Sixteen residues' worth of questions for a nanobody against an anti-sigma factor antagonist

The target is an anti-sigma factor antagonist from the Bacteroidota/Chlorobiota group, and the binder is a nanobody.

Target sequence: MYFTINAEDNKYFIMCEGSLNAASVEEFRNTVEPFINEFRAPIVIDLDKVDYVSSAGIRAFLLLFRAAMAKAPQTGLHFMDMVTLANISPQVQQILDISGLSDSLKQWNEERNPQG

Starting nanobody sequence: EVQLLESGGGLVQPGGSLRLSCAASGRSIINLDVGWFRQAPGKGREFVATIRASLLITYYGDSVKGRFTISRDNSKNTAYLQMNSLRAEDTAVYYCAAALNVAVPVDDSEIYFYWGQGTQVTVSS

Co-folded model of the target and the binder:
């Protein structure tokens, strides 16, 4: 995988290119998780050029959100505001839907805001 | 935020039974996978069992298959671990844990977002 990192509007934009699978997941985690563990600003994971995500890739997303939830008390943000998955292709979106990740994140986001 | 509180631990003789409860608060567990891990003194954390939210599919560690049964009662926001035919090697602190219901392996403690404080189970004659 290849990564391009830009800072803009008090956010980090991390453009990912290639397949997120068992061979690339370690590189993805080592690139992205430090932005959460040493949190300075929200991150946007740009998946526009990601053509495939395996179950190992789904696990990597889960661990990223887990890291965000662990860090969130120190940031004053909800963990869903610390990490955004953006520009998801139809093929990858179908994988996220079938895995249950999309529904889990949607339900989590809805529960944080029922009364503010 | 989900808070998990285990109960039902204690001292029991070999061959005996205990039922552990994991009472959740702060959020419904209806859409969460709920599981149990255990840690004996001087050892790493071991996967015991998980029950998925979807289809209520259950998974067990090899050392407890056939002896332990995991269940859940969503109306009480509680999961249970029925432990039968207990052995000395089952002595450990038992932790309840919860994860998002996602199609990934459930025996990996890293995917569990929420953890209880643990309850001691001691199997001794």
């Amino acid at each position: 995988m290849y990564f391009t990192i830009n800072a803009e509007d008090n956010k980090y934009f991390i453009m990912c290119e290639g397949s997120l699978n068992a061979a690339s997941v370690e590189e993805f985690r080592n690139t992205v998780e430090p932005f959460i563990n040493e949190f300075r600003a929200p991150i946007v994971i740009d998946l526009d050029k990601v053509d495939y995500v395996s179950s190992a890739g789904i696990r990597a997303f889960l661990l990223l959100f887990r890291a965000a939830m662990a860090k969130a008390p120190q940031t004053g943000l909800h963990f869903m505001d610390m990490v955004t998955l953006a520009n998801i292709s139809p093929q990858v979106q179908q994988i996220l839907d079938i895995s249950g990740l999309s529904d889990s994140l949607k339900q989590w986001n809805e529960e944080r805001n029922p009364q503010g | 935020e989900v808070q998990l509180l285990e109960s039902g631990g204690g001292l029991v003789q070999p061959g005996g039974s205990l039922r552990l409860s994991c009472a959740a608060s702060g959020r419904s567990i209806i859409n969460l996978d709920v599981g149990w891990f255990r840690q004996a003194p001087g050892k790493g954390r071991e996967f015991v069992a998980t029950i998925r939210a979807s289809l209520l599919i259950t998974y067990y560690g090899d050392s407890v298959k056939g002896r332990f049964t995991i269940s859940r009662d969503n109306s009480k926001n509680t999961a249970y671990l029925q432990m039968n035919s207990l052995r000395a090697e089952d002595t450990a602190v038992y932790y309840c844990a919860a994860a998002l219901n996602v199609a990934v392996p459930v025996d990996d403690s890293e995917i569990y977002f929420y953890w209880g404080q643990g309850t001691q189970v001691t199997v001794s004659s």

Everything said here about binding comes from a computed prediction of the interface, and the structures are models too; none of it was measured at the bench.

The first candidate carried p.Val102Ser + p.Val104Gln, both in CDR3, with residues numbered sequentially along each chain. With this pair in place, predicted binding to the target was weaker than for the starting design. In that design, the binder's Val102 packed on the target's Ser99 and Leu101, and its Val104 on the target's Ile58 and Arg59. The model could not place either new side chain reliably. Both replacements exchanged a greasy side chain for a polar one, which probably suited these partly nonpolar surroundings less well, though the pair cannot be separated. The starting design remained the incumbent.

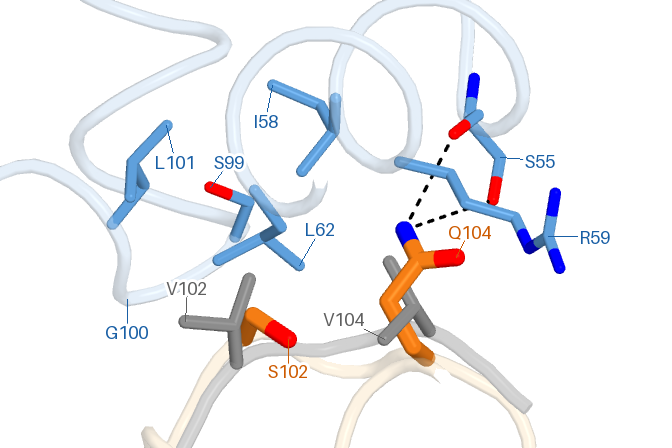
Close-up of p.Val102Ser + p.Val104Gln, with the old side chains in gray, the new ones in orange and the target's residues, including Ile58, Arg59, Ser99 and Leu101, in blue. Throughout, dashed lines are the polar contacts of just the one model drawn; only those that persist from model to model count as bonds in the text.

The next candidate tested p.Val102Trp alone. Its predicted affinity, set against the incumbent, came out far behind. The valine had rested against the target's Ser99 and Leu101; for the tryptophan, the model gave no dependable position. The likeliest reason is size, since an indole needs much more room than valine's small branched side chain. The incumbent was kept.

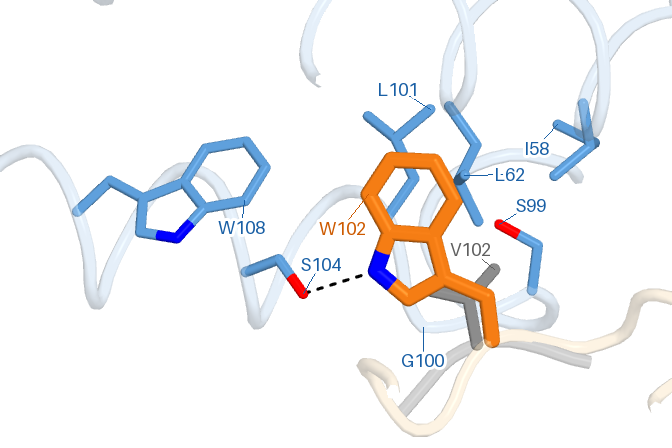
Close-up of p.Val102Trp, with the target's Leu62, Ser99, Leu101 and Trp108 among the residues drawn.

Then came p.Leu100Trp, also in CDR3. Following this replacement, predicted binding to the target was enhanced. Leu100 had packed on the target's Leu62, Ser104 and Trp108. Trp100 kept all three and added Phe65, Met69, Phe79, Leu101 and Leu105. There was a cost: the backbone hydrogen bond from the binder's Asn101 to the target's Ser104 was lost, as was packing between the binder's Phe113 and the target's Phe65. A large aromatic side chain probably gained more from this mostly nonpolar helical surface than those losses took away. This candidate became the incumbent.

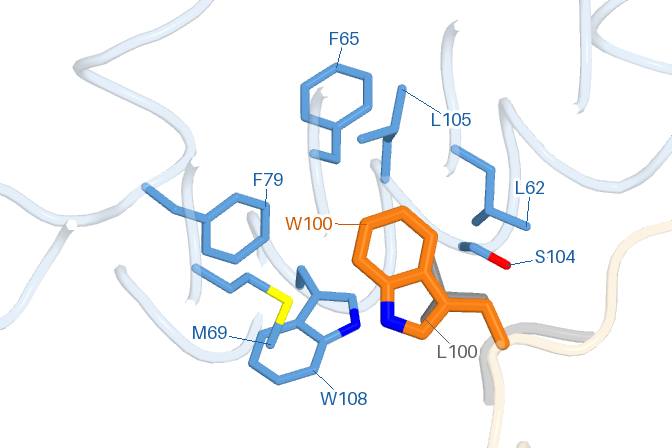
Close-up of p.Leu100Trp, with the target's Leu62, Phe65, Met69, Phe79, Ser104, Leu105 and Trp108.

On that background, p.Arg27Glu + p.Asn101Phe changed one residue in CDR1 and one in CDR3. With both in place, binding to the target was predicted to be far weaker than for the incumbent. Arg27 had packed on the target's Trp108 and formed a salt bridge with its Glu111, while Asn101 made only slight contact with Ser99, Gly100 and Ser104. Neither new residue had a trustworthy modelled position. Glutamate would set negative charge against the negative Glu111, a plausible part of the problem, but the share due to phenylalanine is unknown. The incumbent stayed.

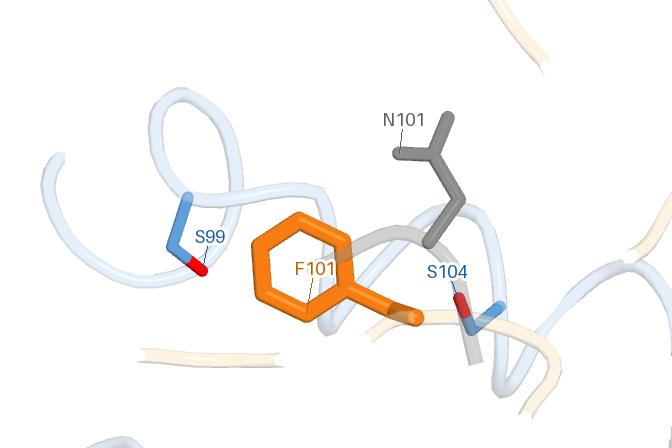
Close-up of p.Asn101Phe, the variant laid onto the earlier design's pose, with the target's Ser99 and Ser104.

The following candidate combined p.Asn31Thr in CDR1, p.Leu56Gly in CDR2 and p.Ala103Asp in CDR3. The predicted affinity of this triple variant, set against the incumbent, came out ahead. Thr31 kept the packing on the target's Gln107 that Asn31 had made, and added a hydrogen bond to it. Position 56 had no steady contact with the target before or after. Asp103 retained alanine's contacts with the target's Ser99, namely packing and a hydrogen bond between the two backbones. The new hydrogen bond may have helped, but nothing here isolates any one of the three. All three were carried forward.

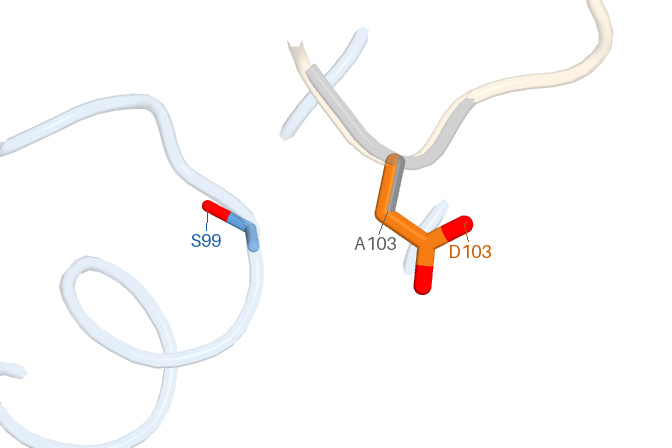
Close-up of p.Ala103Asp, with the target's Ser99.

Next was p.Phe113Glu in CDR3. Following this replacement, predicted binding to the target was greatly reduced. Phe113 had packed on the target's Leu62, Arg66 and Met69, whereas the glutamate could not be positioned with confidence. A charged carboxylate is a poor substitute for an aromatic ring beside leucine and methionine, and the nearby Arg66 evidently did not make up for it in the prediction. The incumbent was unchanged.

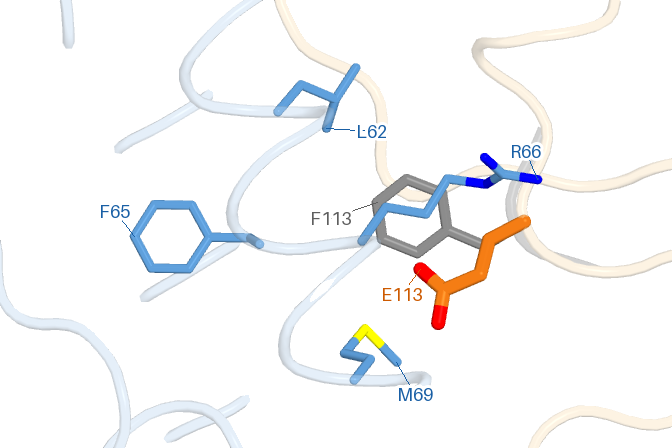
Close-up of p.Phe113Glu, the variant laid onto the earlier design's pose, with the target's Leu62, Phe65, Arg66 and Met69.

A gentler change followed, p.Ile111Val, again in CDR3. With it in place, predicted binding to the target was about the same as for the incumbent. Both side chains packed on the target's Leu62, and the binder's Val104 picked up contact with that leucine as well. Isoleucine and valine are both branched and nonpolar, so a near-tie is unsurprising. The isoleucine was retained.

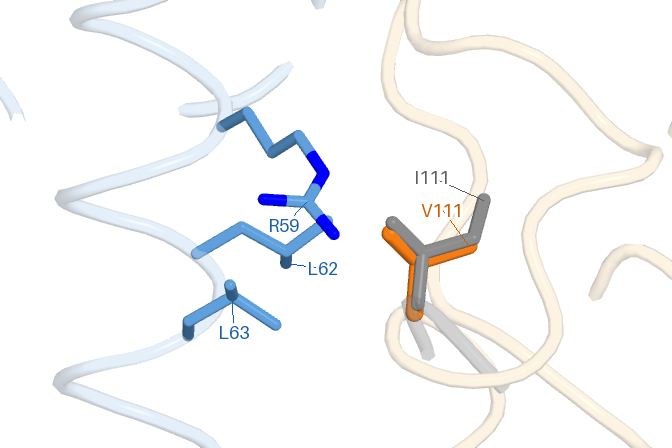
Close-up of p.Ile111Val, with the target's Arg59, Leu62 and Leu63.

Position 102 came up again with p.Val102Ile, which adds a single carbon. The predicted affinity of this variant, set against the incumbent, came out behind. Valine and isoleucine alike packed on the target's Leu62, Ser99 and Leu101, so the list of contacts does not explain the drop. One possibility is that even this small increase in size fits less comfortably. Valine stayed.

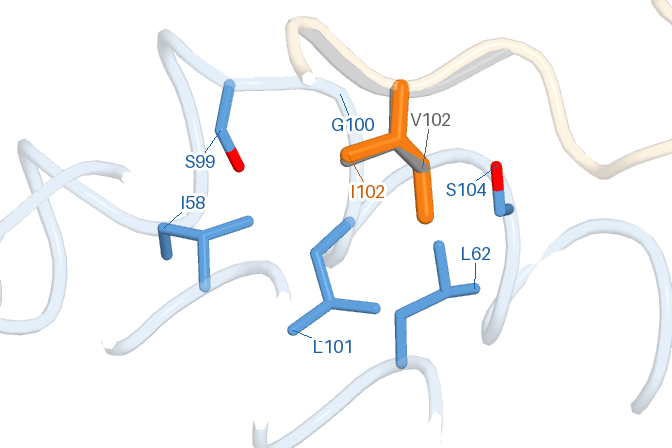
Close-up of p.Val102Ile, with the target's Ile58, Leu62, Ser99, Gly100, Leu101 and Ser104.

The next candidate was p.Ile30Ser + p.Leu55Asn, in CDR1 and CDR2. Following these replacements, predicted binding to the target was enhanced. Neither position had a steady contact with the target, before or after. The one gain lay elsewhere: the binder's Arg27 formed a hydrogen bond with the target's Gln107. Any benefit was therefore probably indirect, and it cannot be assigned to either replacement. Both entered the incumbent.

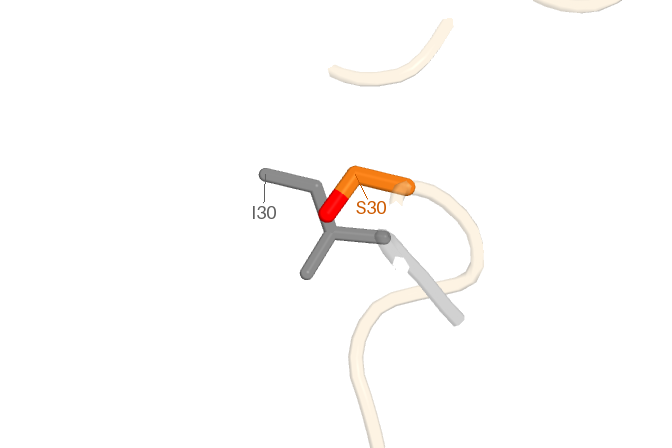
Close-up of p.Ile30Ser, where no target residue lies close enough to be drawn.

Then p.Tyr114Asn was tried at the end of CDR3. With asparagine in place, binding to the target was predicted to be far stronger than for the incumbent. This is a surprise on paper, because Tyr114 had packed on the target's Met69 and Trp108, and Asn114 touched nothing steadily. Around it, the binder's Phe113 moved its packing onto Trp108 while giving up Leu62 and Arg66, and the backbone hydrogen bond from Asn101 to Ser104 returned. Arg27 lost its hydrogen bond to Gln107. Removing the bulky ring may have let its neighbors settle better, but the contacts alone do not account for so large a gain. The asparagine was carried forward.

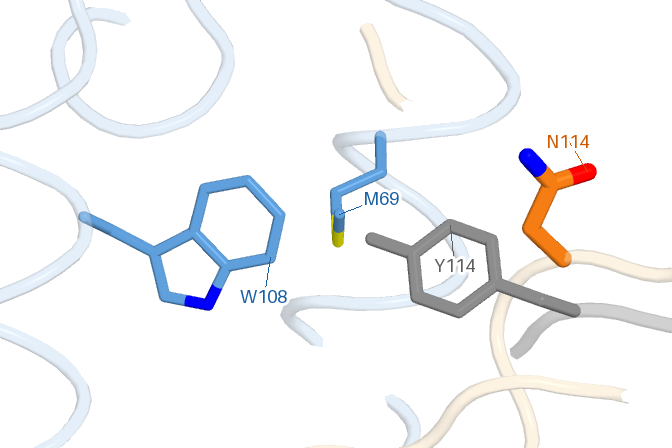
Close-up of p.Tyr114Asn, with the target's Met69 and Trp108.

Another triple came next: p.Thr31Asn in CDR1, with p.Val104Ile + p.Tyr112Trp in CDR3. The predicted affinity of the combination, set against the incumbent, came out far behind. Asn31 still packed on the target's Gln107. Ile104 kept Ile58 and Leu62 but lost valine's packing on Arg59, and residue 112 made only marginal contact with the target's Arg66 either way. Phe113 regained Arg66, while the backbone hydrogen bond from Asn101 to Ser104 disappeared. These modest shifts do not clearly explain a large loss, and no single replacement can be blamed. The incumbent stood.

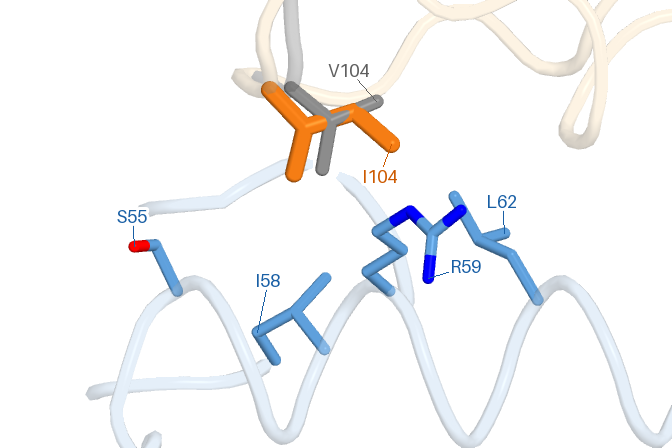
Close-up of p.Val104Ile, with the target's Ser55, Ile58, Arg59 and Leu62.

The next candidate, p.Val102Asn, put a polar side chain at position 102. Following it, predicted binding to the target was greatly reduced. The valine's packing on Leu62, Ser99 and Leu101 gave way to an asparagine that the model could not place dependably. An amide beside two leucines probably gives up favorable nonpolar contact. Valine was kept once more.

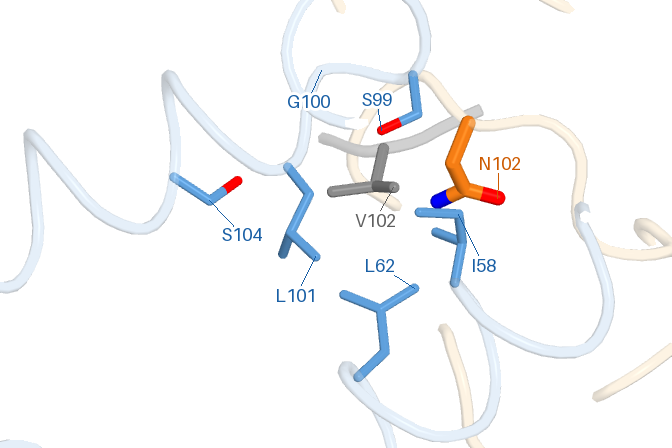
Close-up of p.Val102Asn, with the target's Ile58, Leu62, Ser99, Gly100, Leu101 and Ser104.

Attention then fell on a charged residue of CDR3, with p.Asp108Ile. With isoleucine in place, binding to the target was predicted to be far weaker than for the incumbent. Asp108 had formed a salt bridge with the target's Arg59. Isoleucine has no charge with which to replace that bridge, the most likely reason for the fall, and its own position was uncertain. The aspartate remained.

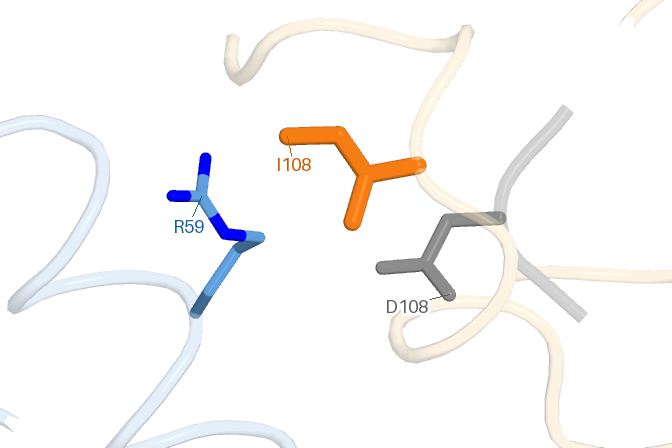
Close-up of p.Asp108Ile, with the target's Arg59.

The candidate p.Trp100Leu + p.Asp103Ala restored two residues of the starting design. The predicted affinity of this pair, set against the incumbent, came out far behind. Leu100 held on to the target's Leu62, Met69, Ser104 and Trp108 but lost Phe65, Phe79, Leu101 and Leu105. Ala103 made the same contacts with Ser99 as Asp103 had. The smaller nonpolar surface at position 100 is a reasonable explanation, although a contribution from position 103 cannot be excluded. Both reversions were dropped.

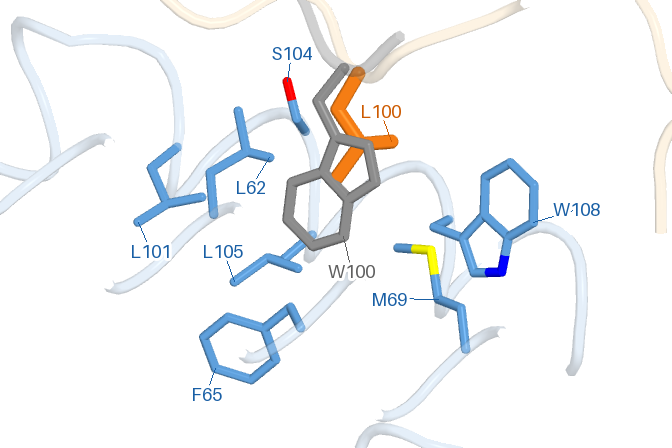
Close-up of p.Trp100Leu, with the target's Leu62, Phe65, Met69, Leu101, Ser104, Leu105 and Trp108.

Position 111 returned with p.Ile111Thr. Following this replacement, predicted binding to the target was greatly reduced. Ile111 had only grazed the target's Arg59 and Leu63, and Thr111 actually packed on Arg59 and Leu62. Elsewhere, the backbone hydrogen bond from Asn101 to Ser104 was lost, as was Val102's packing on Leu62. Threonine is close to valine in shape but carries a hydroxyl, so polarity may be what this position tolerates poorly. Isoleucine stayed.

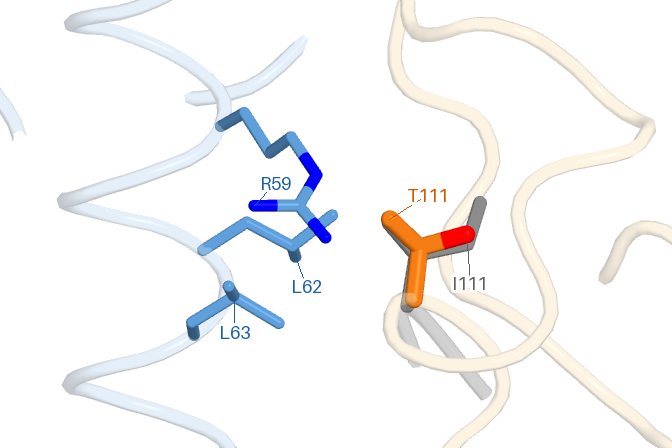
Close-up of p.Ile111Thr, with the target's Arg59, Leu62 and Leu63.

The candidate after that was p.Arg27Asn + p.Phe113Tyr. With the two in place, binding to the target was predicted to be weaker than for the incumbent. Arg27 had packed on the target's Trp108 and Glu111; Asn27 kept only a hydrogen bond to Glu111. Tyr113 held Met69 and Trp108 and added Arg66. The binder's Glu110 gained a salt bridge with Arg29 and its Ile111 packed on Leu62, but Asn101's backbone hydrogen bond to Ser104 was lost, along with the packing of Val102 and Val104 on Leu62. Losing the positive charge near Glu111 may have mattered, but the pair was not separated. The incumbent was retained.

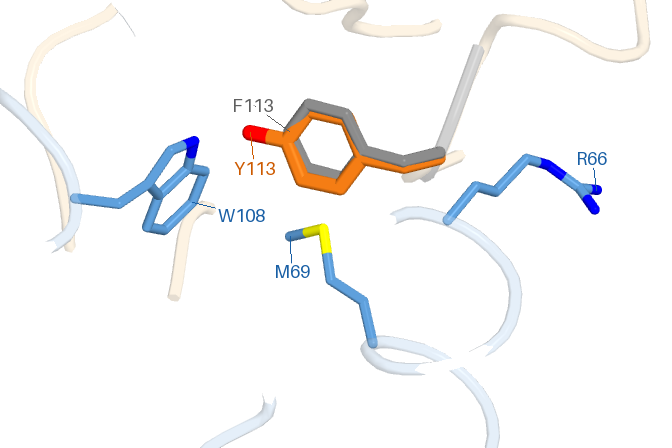
Close-up of p.Phe113Tyr, with the target's Arg66, Met69 and Trp108.

That closed the run. The overall best was the p.Tyr114Asn candidate, which also carried p.Ile30Ser, p.Asn31Thr, p.Leu55Asn, p.Leu56Gly, p.Leu100Trp and p.Ala103Asp. Its predicted binding was far stronger than that of the starting design.

Final nanobody sequence: EVQLLESGGGLVQPGGSLRLSCAASGRSISTLDVGWFRQAPGKGREFVATIRASNGITYYGDSVKGRFTISRDNSKNTAYLQMNSLRAEDTAVYYCAAAWNVDVPVDDSEIYFNWGQGTQVTVSS

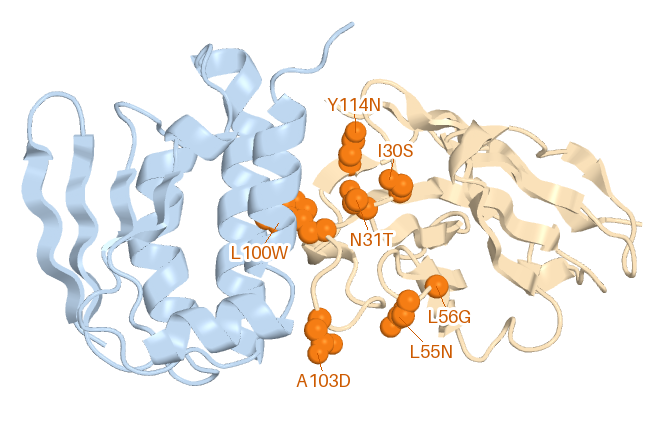
The whole final complex, with the target in pale blue, the binder in pale orange and the side chains that differ from the start as orange spheres.

Taken together, the predictions favor a binder that meets this target mainly through CDR3. Position 100 wants a large aromatic side chain: tryptophan spread across the nonpolar helical surface around Leu62, Phe65, Met69 and Trp108, and improved on leucine when tested alone. Position 102 wants valine itself, since tryptophan, isoleucine and asparagine each lowered the prediction, as did serine alongside a second change. Position 113 calls for an aromatic ring and not a negative charge; whether tyrosine could serve is open, because it was tried only with the loss of Arg27. Position 111 accepts isoleucine or valine but not threonine.

Charge matters at the edges. Asp108 should stay, to pair with the target's Arg59. Glu110 bridges the same arginine in the final model, though it was never varied. Arg27 in CDR1 sits well beside Trp108 and Glu111, and both candidates that replaced it fell, each with another change on board. Val104 also looks worth keeping, with the same reservation. At position 114, asparagine was strongly favored over tyrosine, a reminder that more contact is not always better. The changes at positions 30, 31, 55, 56 and 103 arrived in groups that helped, so their separate worth remains unknown. What to avoid, on these predictions, is polarity or extra bulk at position 102, a negative charge at 113, and the loss of the negative charge at 108.